Substitutions in a minibinder against a clostridial Nudix protein

The target was a Nudix hydrolase domain-containing protein from Clostridia, possibly a single domain of it, and the binder was a minibinder of 82 residues.

Target sequence: MIKLRAGIVLIENEKILLIHHNLSIRMYKPHYKNSNVIKDYWVFPGGEVLHGETLEACAKRETLEETGIVVEIGPLLFFGETIWPDGNRHIVNFFFAAKRINGEVIKPKQPLPDEKFDMPSFVPLSKINEITLLPDIKTYIKRIYEGEKFRRVYLKNMWKDIST

Starting binder: MTEEEQERFEDLLAEQALSQADLGAHVRELIIQEDASISVQFSDLDEPVRVSADSVDLSGLSEEQRENALGFQQVIREFLAQ

A model of the two together, with the target as the first chain:
Amino acid sequence: MIKLRAGIVLIENEKILLIHHNLSIRMYKPHYKNSNVIKDYWVFPGGEVLHGETLEACAKRETLEETGIVVEIGPLLFFGETIWPDGNRHIVNFFFAAKRINGEVIKPKQPLPDEKFDMPSFVPLSKINEITLLPDIKTYIKRIYEGEKFRRVYLKNMWKDIST
Amino acid sequence: MTEEEQERFEDLLAEQALSQADLGAHVRELIIQEDASISVQFSDLDEPVRVSADSVDLSGLSEEQRENALGFQQVIREFLAQ
Repeated sequence: MIKLRAGIVLIENEKILLIHHNLSIRMYKPHYKNSNVIKDYWVFPGGEVLHGETLEACAKRETLEETGIVVEIGPLLFFGETIWPDGNRHIVNFFFAAKRINGEVIKPKQPLPDEKFDMPSFVPLSKINEITLLPDIKTYIKRIYEGEKFRRVYLKNMWKDIST
Repeated sequence: MTEEEQERFEDLLAEQALSQADLGAHVRELIIQEDASISVQFSDLDEPVRVSADSVDLSGLSEEQRENALGFQQVIREFLAQ
């Protein structure tokens, strides 16, 4: 089944609003020193479009739920598919420009190295190449901030292998 | 399993775990057992979900969590078939 997602691109003061996640992967080895592989990744505020919901309503609702921020939804910036190599998962992602109307994110003062929770935060655009962003559209984000208007808003499959 | 096999398995599991990051079914922790079964800790559940090639308990999972758990099961099956 094809699923629809609506998310936002909110840039303020050269920072973008993202949600930070951790994934810890380890082998259970009671007789050996455990290694813990941590995968830090960031996603855009947004989520799955519900039946009877518009894309803009979804983007606004999910952003409020995830970040505490009330936004005004602007123009559609771009959209594309996330289709897995095996074809079993098919998502169409829509990304809208957004502006903060009200609210503030709850920010941790300093995340601990092994802390595993979802954290909305403003990430400096100067650091966006240093993070794992899903979907991986860093190039488009920088170009939008620099004022480029794309000739086409449809971007192809946004799937990226992040296992390395 | 060898260190190379473990690294490959970890990469495949990470790919599966992050495949639904856009839809909010976030996985916080994966613990790999010696038999290649795994324990999946979703961020919004108190208890981990055990997944093996032969079984997975889907009760109490959201639609997205169910899809992720079944995806993990498929990764295990493919890894063991090699």

The site included a target strand, whose S24 and R26, with the adjoining Y28, formed backbone hydrogen bonds to binder strand residues R28, L30 and I32. The binder's first helix lay against target Y41, W84, I91 and L134, and its second helix faced target K3 and R89. All structures and outcomes here were computed, and none was confirmed by experiment.

The first candidate, I31L/Q33M, altered the binder strand where I31 rested against target R26 and Y28, and Q33 against the same tyrosine. All told, the variant was predicted to bind far more weakly than the starting design, which remained the running best. It could not be placed reliably on the target, so no contacts explained the loss.

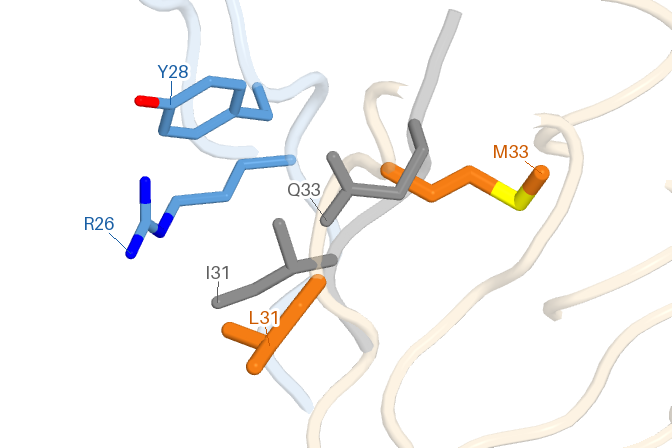
I31L/Q33M overlaid on the earlier pose, with old side chains gray, new ones orange, and target R26 and Y28 blue. The close-ups each come from a single predicted structure, whose polar contacts are dashed; the discussion ignores those that don't recur across predictions.

In D11N/E63Y, binder D11 had no steady partner and E63 only grazed target K3. Modelled binding moved neither up nor down appreciably, and the pair was set aside. Y63 lay against target K3 and N11 brushed target K39, while binder E67 lost its salt bridge to target R89. Small gains and losses may have cancelled.

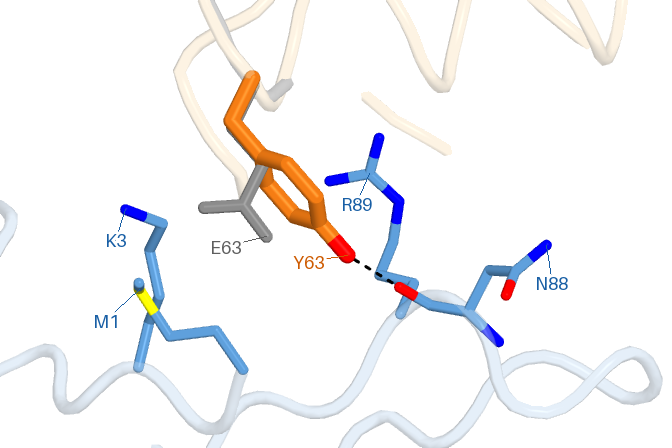
E63Y near target K3 and R89, with the old binder overlaid on the new pose.

E29H/N68E replaced a strand glutamate that touched target S24 and paired with target R26, and an asparagine just reaching target R89. Computationally, this candidate bound comparably to the running best, which stayed. H29 hydrogen-bonded to target S24, perhaps compensating for the lost salt bridge, and E68 found no lasting contact.

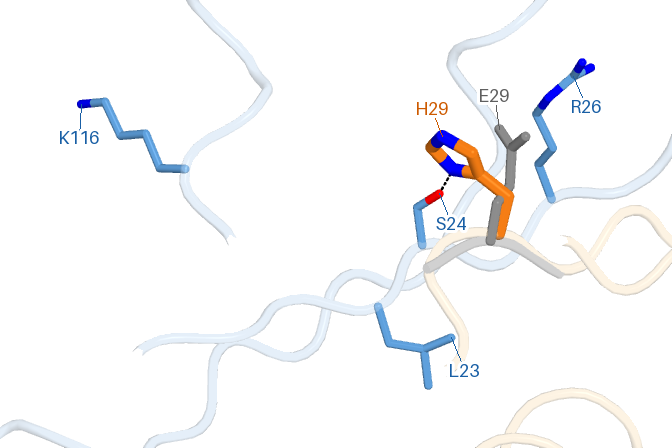
E29H beside target S24 and R26.

H26F/N68D changed that asparagine again, along with the loop histidine that hydrogen-bonded to target H21 and Y41. The predicted interface was far less stable, and the pair was dropped. No dependable pose emerged. Phenylalanine cannot make histidine's side-chain hydrogen bonds, a plausible cause, although N68D may have contributed.

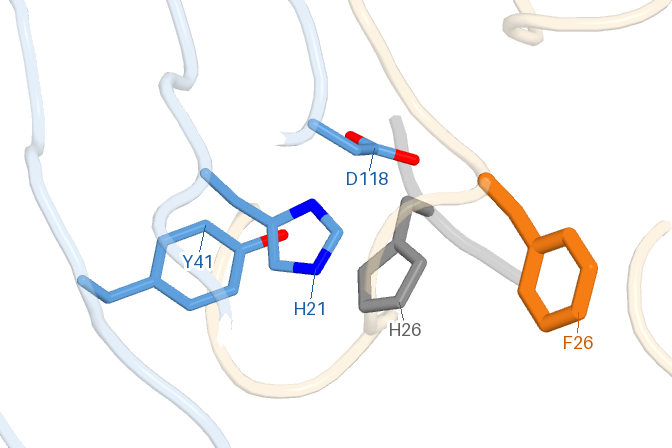
H26F overlaid on the earlier pose, near target H21 and Y41.

L18A/E64A shortened a first-helix leucine lying against target Y41 and L134, and a second-helix glutamate paired with target K3 but close to target E48. These substitutions impaired predicted binding and were discarded. A18 retained only target Y41, A64 lost contact, and the pose shifted, with binder H26 losing its hydrogen bond to that tyrosine. Either the lost hydrophobic bulk or the lost charge pair could have loosened the fit.

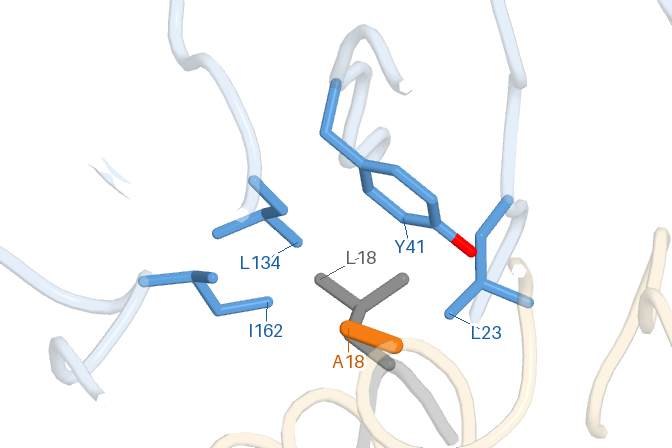
L18A beside target Y41 and L134.

E15Q/E67R replaced one glutamate with no regular partner and another that formed salt bridges with target K3 and R89. Overall, the variant was expected to bind much as before, and it was not adopted. Q15 skimmed target W84 and its neighbours, while R67 put a positive charge near target K3. Tolerance of this reversal suggested that those salt bridges contributed little.

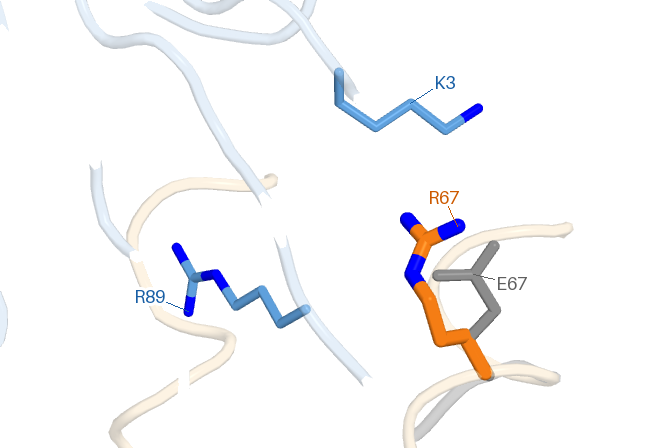
E67R near target K3 and R89.

A21Q/E29R enlarged an alanine set against target Y41 and reversed the charge facing target R26. Per the model, binding moved sharply downward, leaving the running best unchanged. The pose was uncertain, so crowding at the tyrosine and repulsion between arginines remained conjectures.

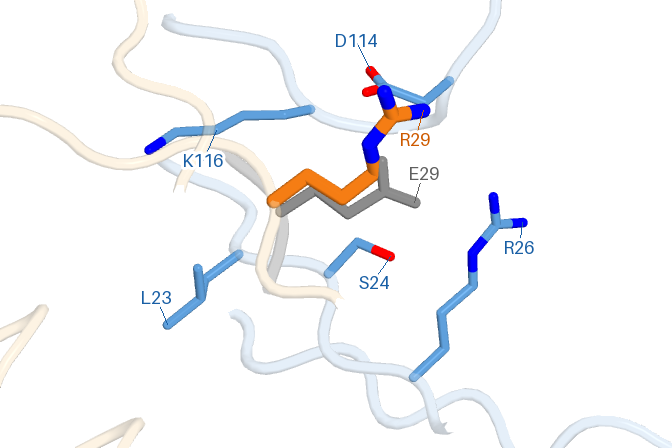
E29R near target S24, R26 and K116.

R28E/I31A altered two strand residues: R28 lay against target K116 and F117 and hydrogen-bonded to the lysine's backbone, while I31 covered target R26 and Y28. In the calculation, this binder compared unfavorably with the running best and was dropped. E28 kept only the backbone pairing with target S24, and A31 scarcely reached target R26. Strand pairing apparently needed support from side chains.

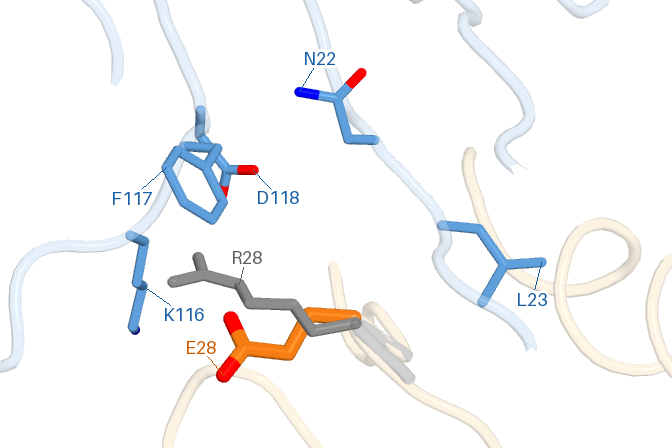
R28E beside target K116, F117 and D118.

E29L/Q33R removed the acid paired with target R26 and lengthened the residue resting on target Y28. The modelled interface was much less stable, and neither substitution was kept. No trustworthy pose was available, though losing an acid and adding a base near the target arginine may both have been costly.

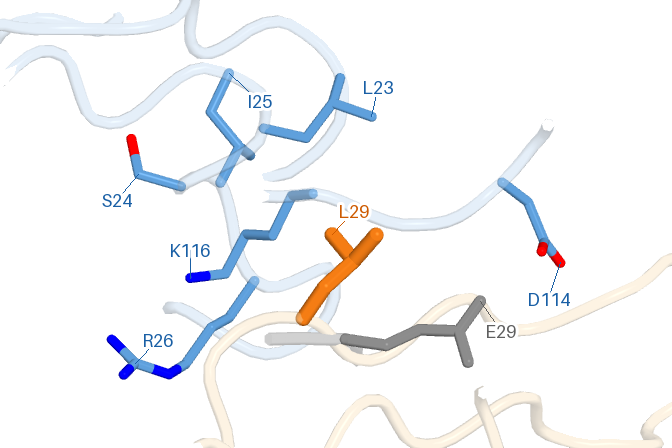
E29L near target S24, I25 and R26.

E10L/L23Q changed the first helix, where E10 touched target I25 and L23 touched target I91. Introduced together, they improved predicted binding, and this candidate became the running best. L10 offered target I25 a hydrophobic partner. Q23 kept the contact with target I91, reached target W84 and made a backbone hydrogen bond with target R5. Either substitution could have supplied the better chemical match.

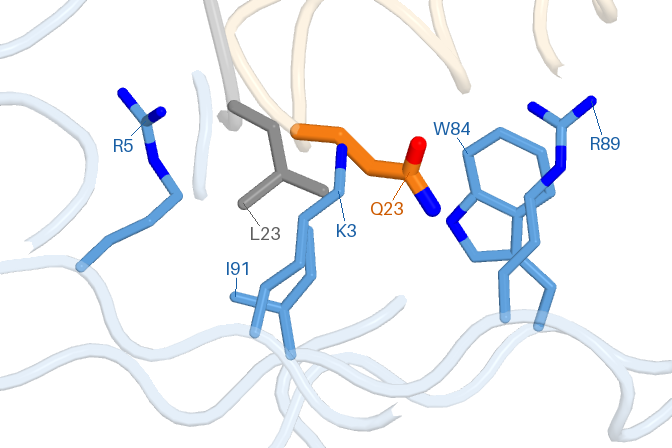
L23Q among target R5, W84 and I91, with the old binder overlaid on the new pose.

On this background, R28W/E63L replaced the arginine whose backbone paired with target S24 and a glutamate grazing target M1. All told, predicted binding was far weaker, and the pair was rejected. W28 kept the pairing and leaned on target K116, while L63 had no steady contact. Binder H26 lost its hold on target Y41, and binder L30 on target L23, suggesting that the bulky ring disturbed its neighbours.

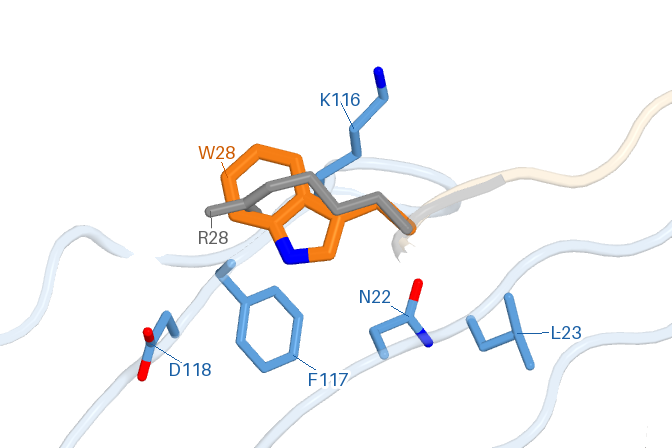
R28W beside target N22, K116 and F117.

I31L/E64Y changed the isoleucine against target R26 and Y28 and the glutamate paired with target K3. Computed binding moved downward, so the running best stood. L31 kept both partners, and Y64 lay against target K3 and E48 without a salt bridge. That lost charge pair may have mattered, as may leucine's lower preference for strands.

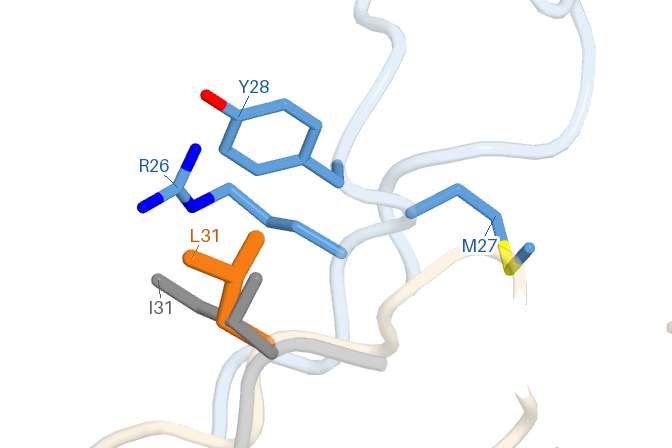
I31L beside target R26, M27 and Y28.

R28F/E64Y combined the same substitution opposite target K3 with another at the residue paired to target S24. Computationally, it bound much less favorably than the running best and was discarded. F28 contacted target D114, E115 and K116, and Y64 sat as in the previous candidate. The steeper fall suggested that an aromatic ring suited this charged patch poorly, despite its added contacts.

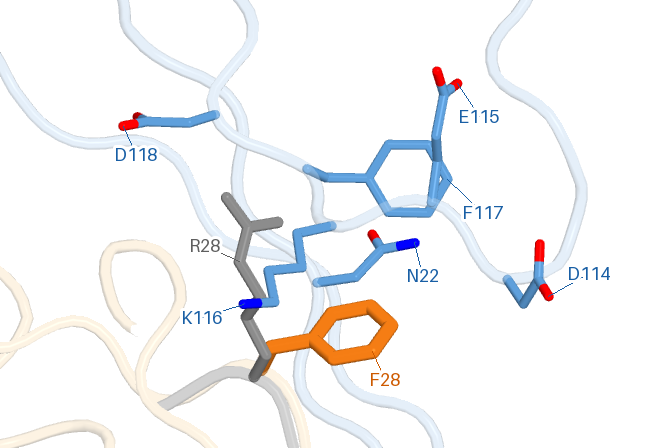
R28F near target D114, E115 and K116.

L10F/E29L enlarged the leucine on target I25 and removed the charge paired with target R26. The resulting interface was predicted to be far less stable, and the pair was dropped. F10 spread onto target R26, M27 and V37, and L29 touched target S24 and R26, while binder I31 lost contact with that arginine. Extra nonpolar contact seemingly could not replace a polar partner at position 29, though crowding by F10 was also possible.

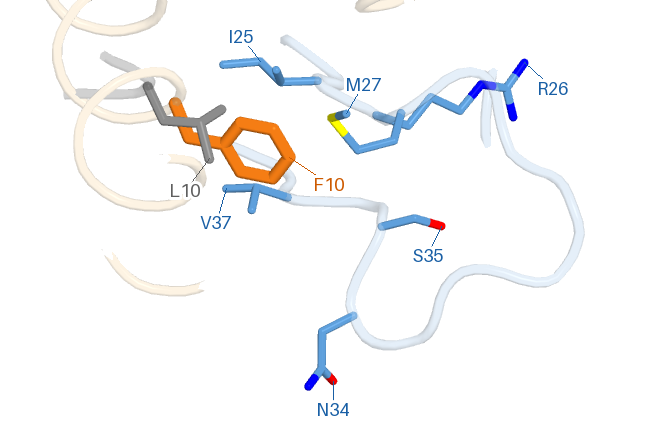
L10F among target I25, R26, M27 and V37.

D22E/I31V lengthened a first-helix aspartate that only brushed target L134, P135 and nearby residues, and trimmed the isoleucine on target R26 and Y28. These substitutions improved modelled binding and were carried forward. E22 settled against target L134 and P135, and V31 kept both partners. The extra methylene probably supplied reach, while valine preserved the beta branching that suits strands, but their effects were not separated.

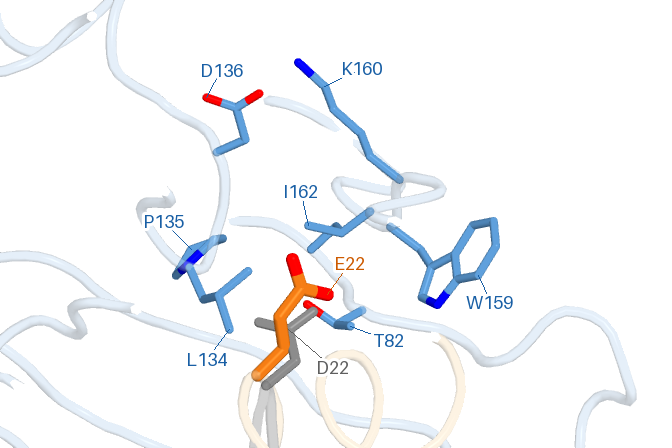
D22E beside target L134, P135 and W159.

E22D/R28A shortened that glutamate on target L134 and P135 again and truncated the arginine resting on target K116. On balance, the variant was predicted to bind more weakly and was not kept. D22 made only glancing contacts, and binder L18 lost target L134, whereas A28 still met target S24 and K116. This fitted a need for reach at position 22, although losing the arginine may also have counted.

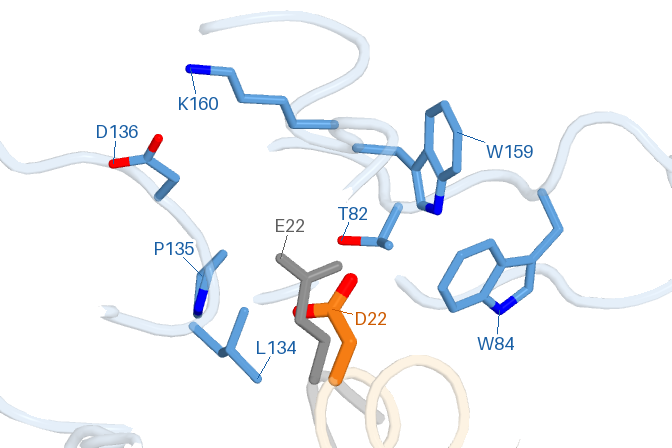
E22D near target T82, L134 and P135.

The best design overall carried E10L/D22E/L23Q/I31V. It was predicted to bind far better than the start, with a confidently modelled interface.

Final binder: MTEEEQERFLDLLAEQALSQAEQGAHVRELVIQEDASISVQFSDLDEPVRVSADSVDLSGLSEEQRENALGFQQVIREFLAQ

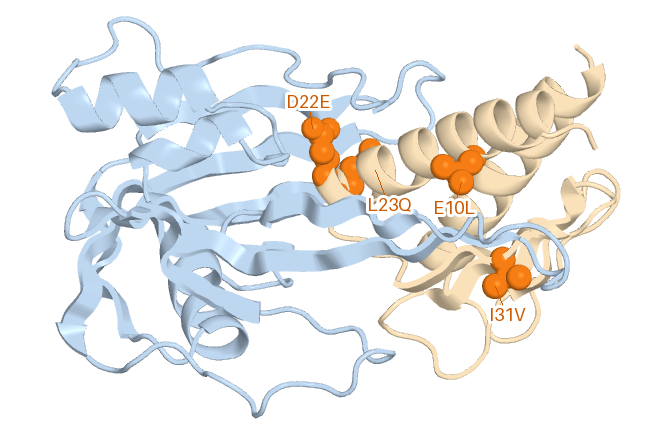
The whole final complex, with the target pale blue, the binder pale orange and side chains differing from the start as orange spheres.

The predictions favored a binder strand paired through positions 28, 30 and 32 with target S24, R26 and Y28. Along it they favored arginine at 28, a polar partner such as glutamate or histidine at 29, valine or isoleucine at 31, and retention of Q33. Binder H26 supplied hydrogen bonds to target H21 and Y41. In the first helix, the preferred set was leucine at 10 and 18 for hydrophobic contact, a small alanine at 21, glutamate at 22 reaching target L134 and P135, and glutamine at 23 beside target R5. In the second helix, glutamate was preferred at 64, opposite target K3, while position 67 tolerated charge reversal.

Because the substitutions came in pairs, each preference remained an inference. Within that limit, the predictions favored avoiding aromatic, acidic or very small residues at binder position 28, leucine or arginine at 29, leucine or alanine at 31, and phenylalanine at 10 or 26, even where a larger side chain touched more of the target.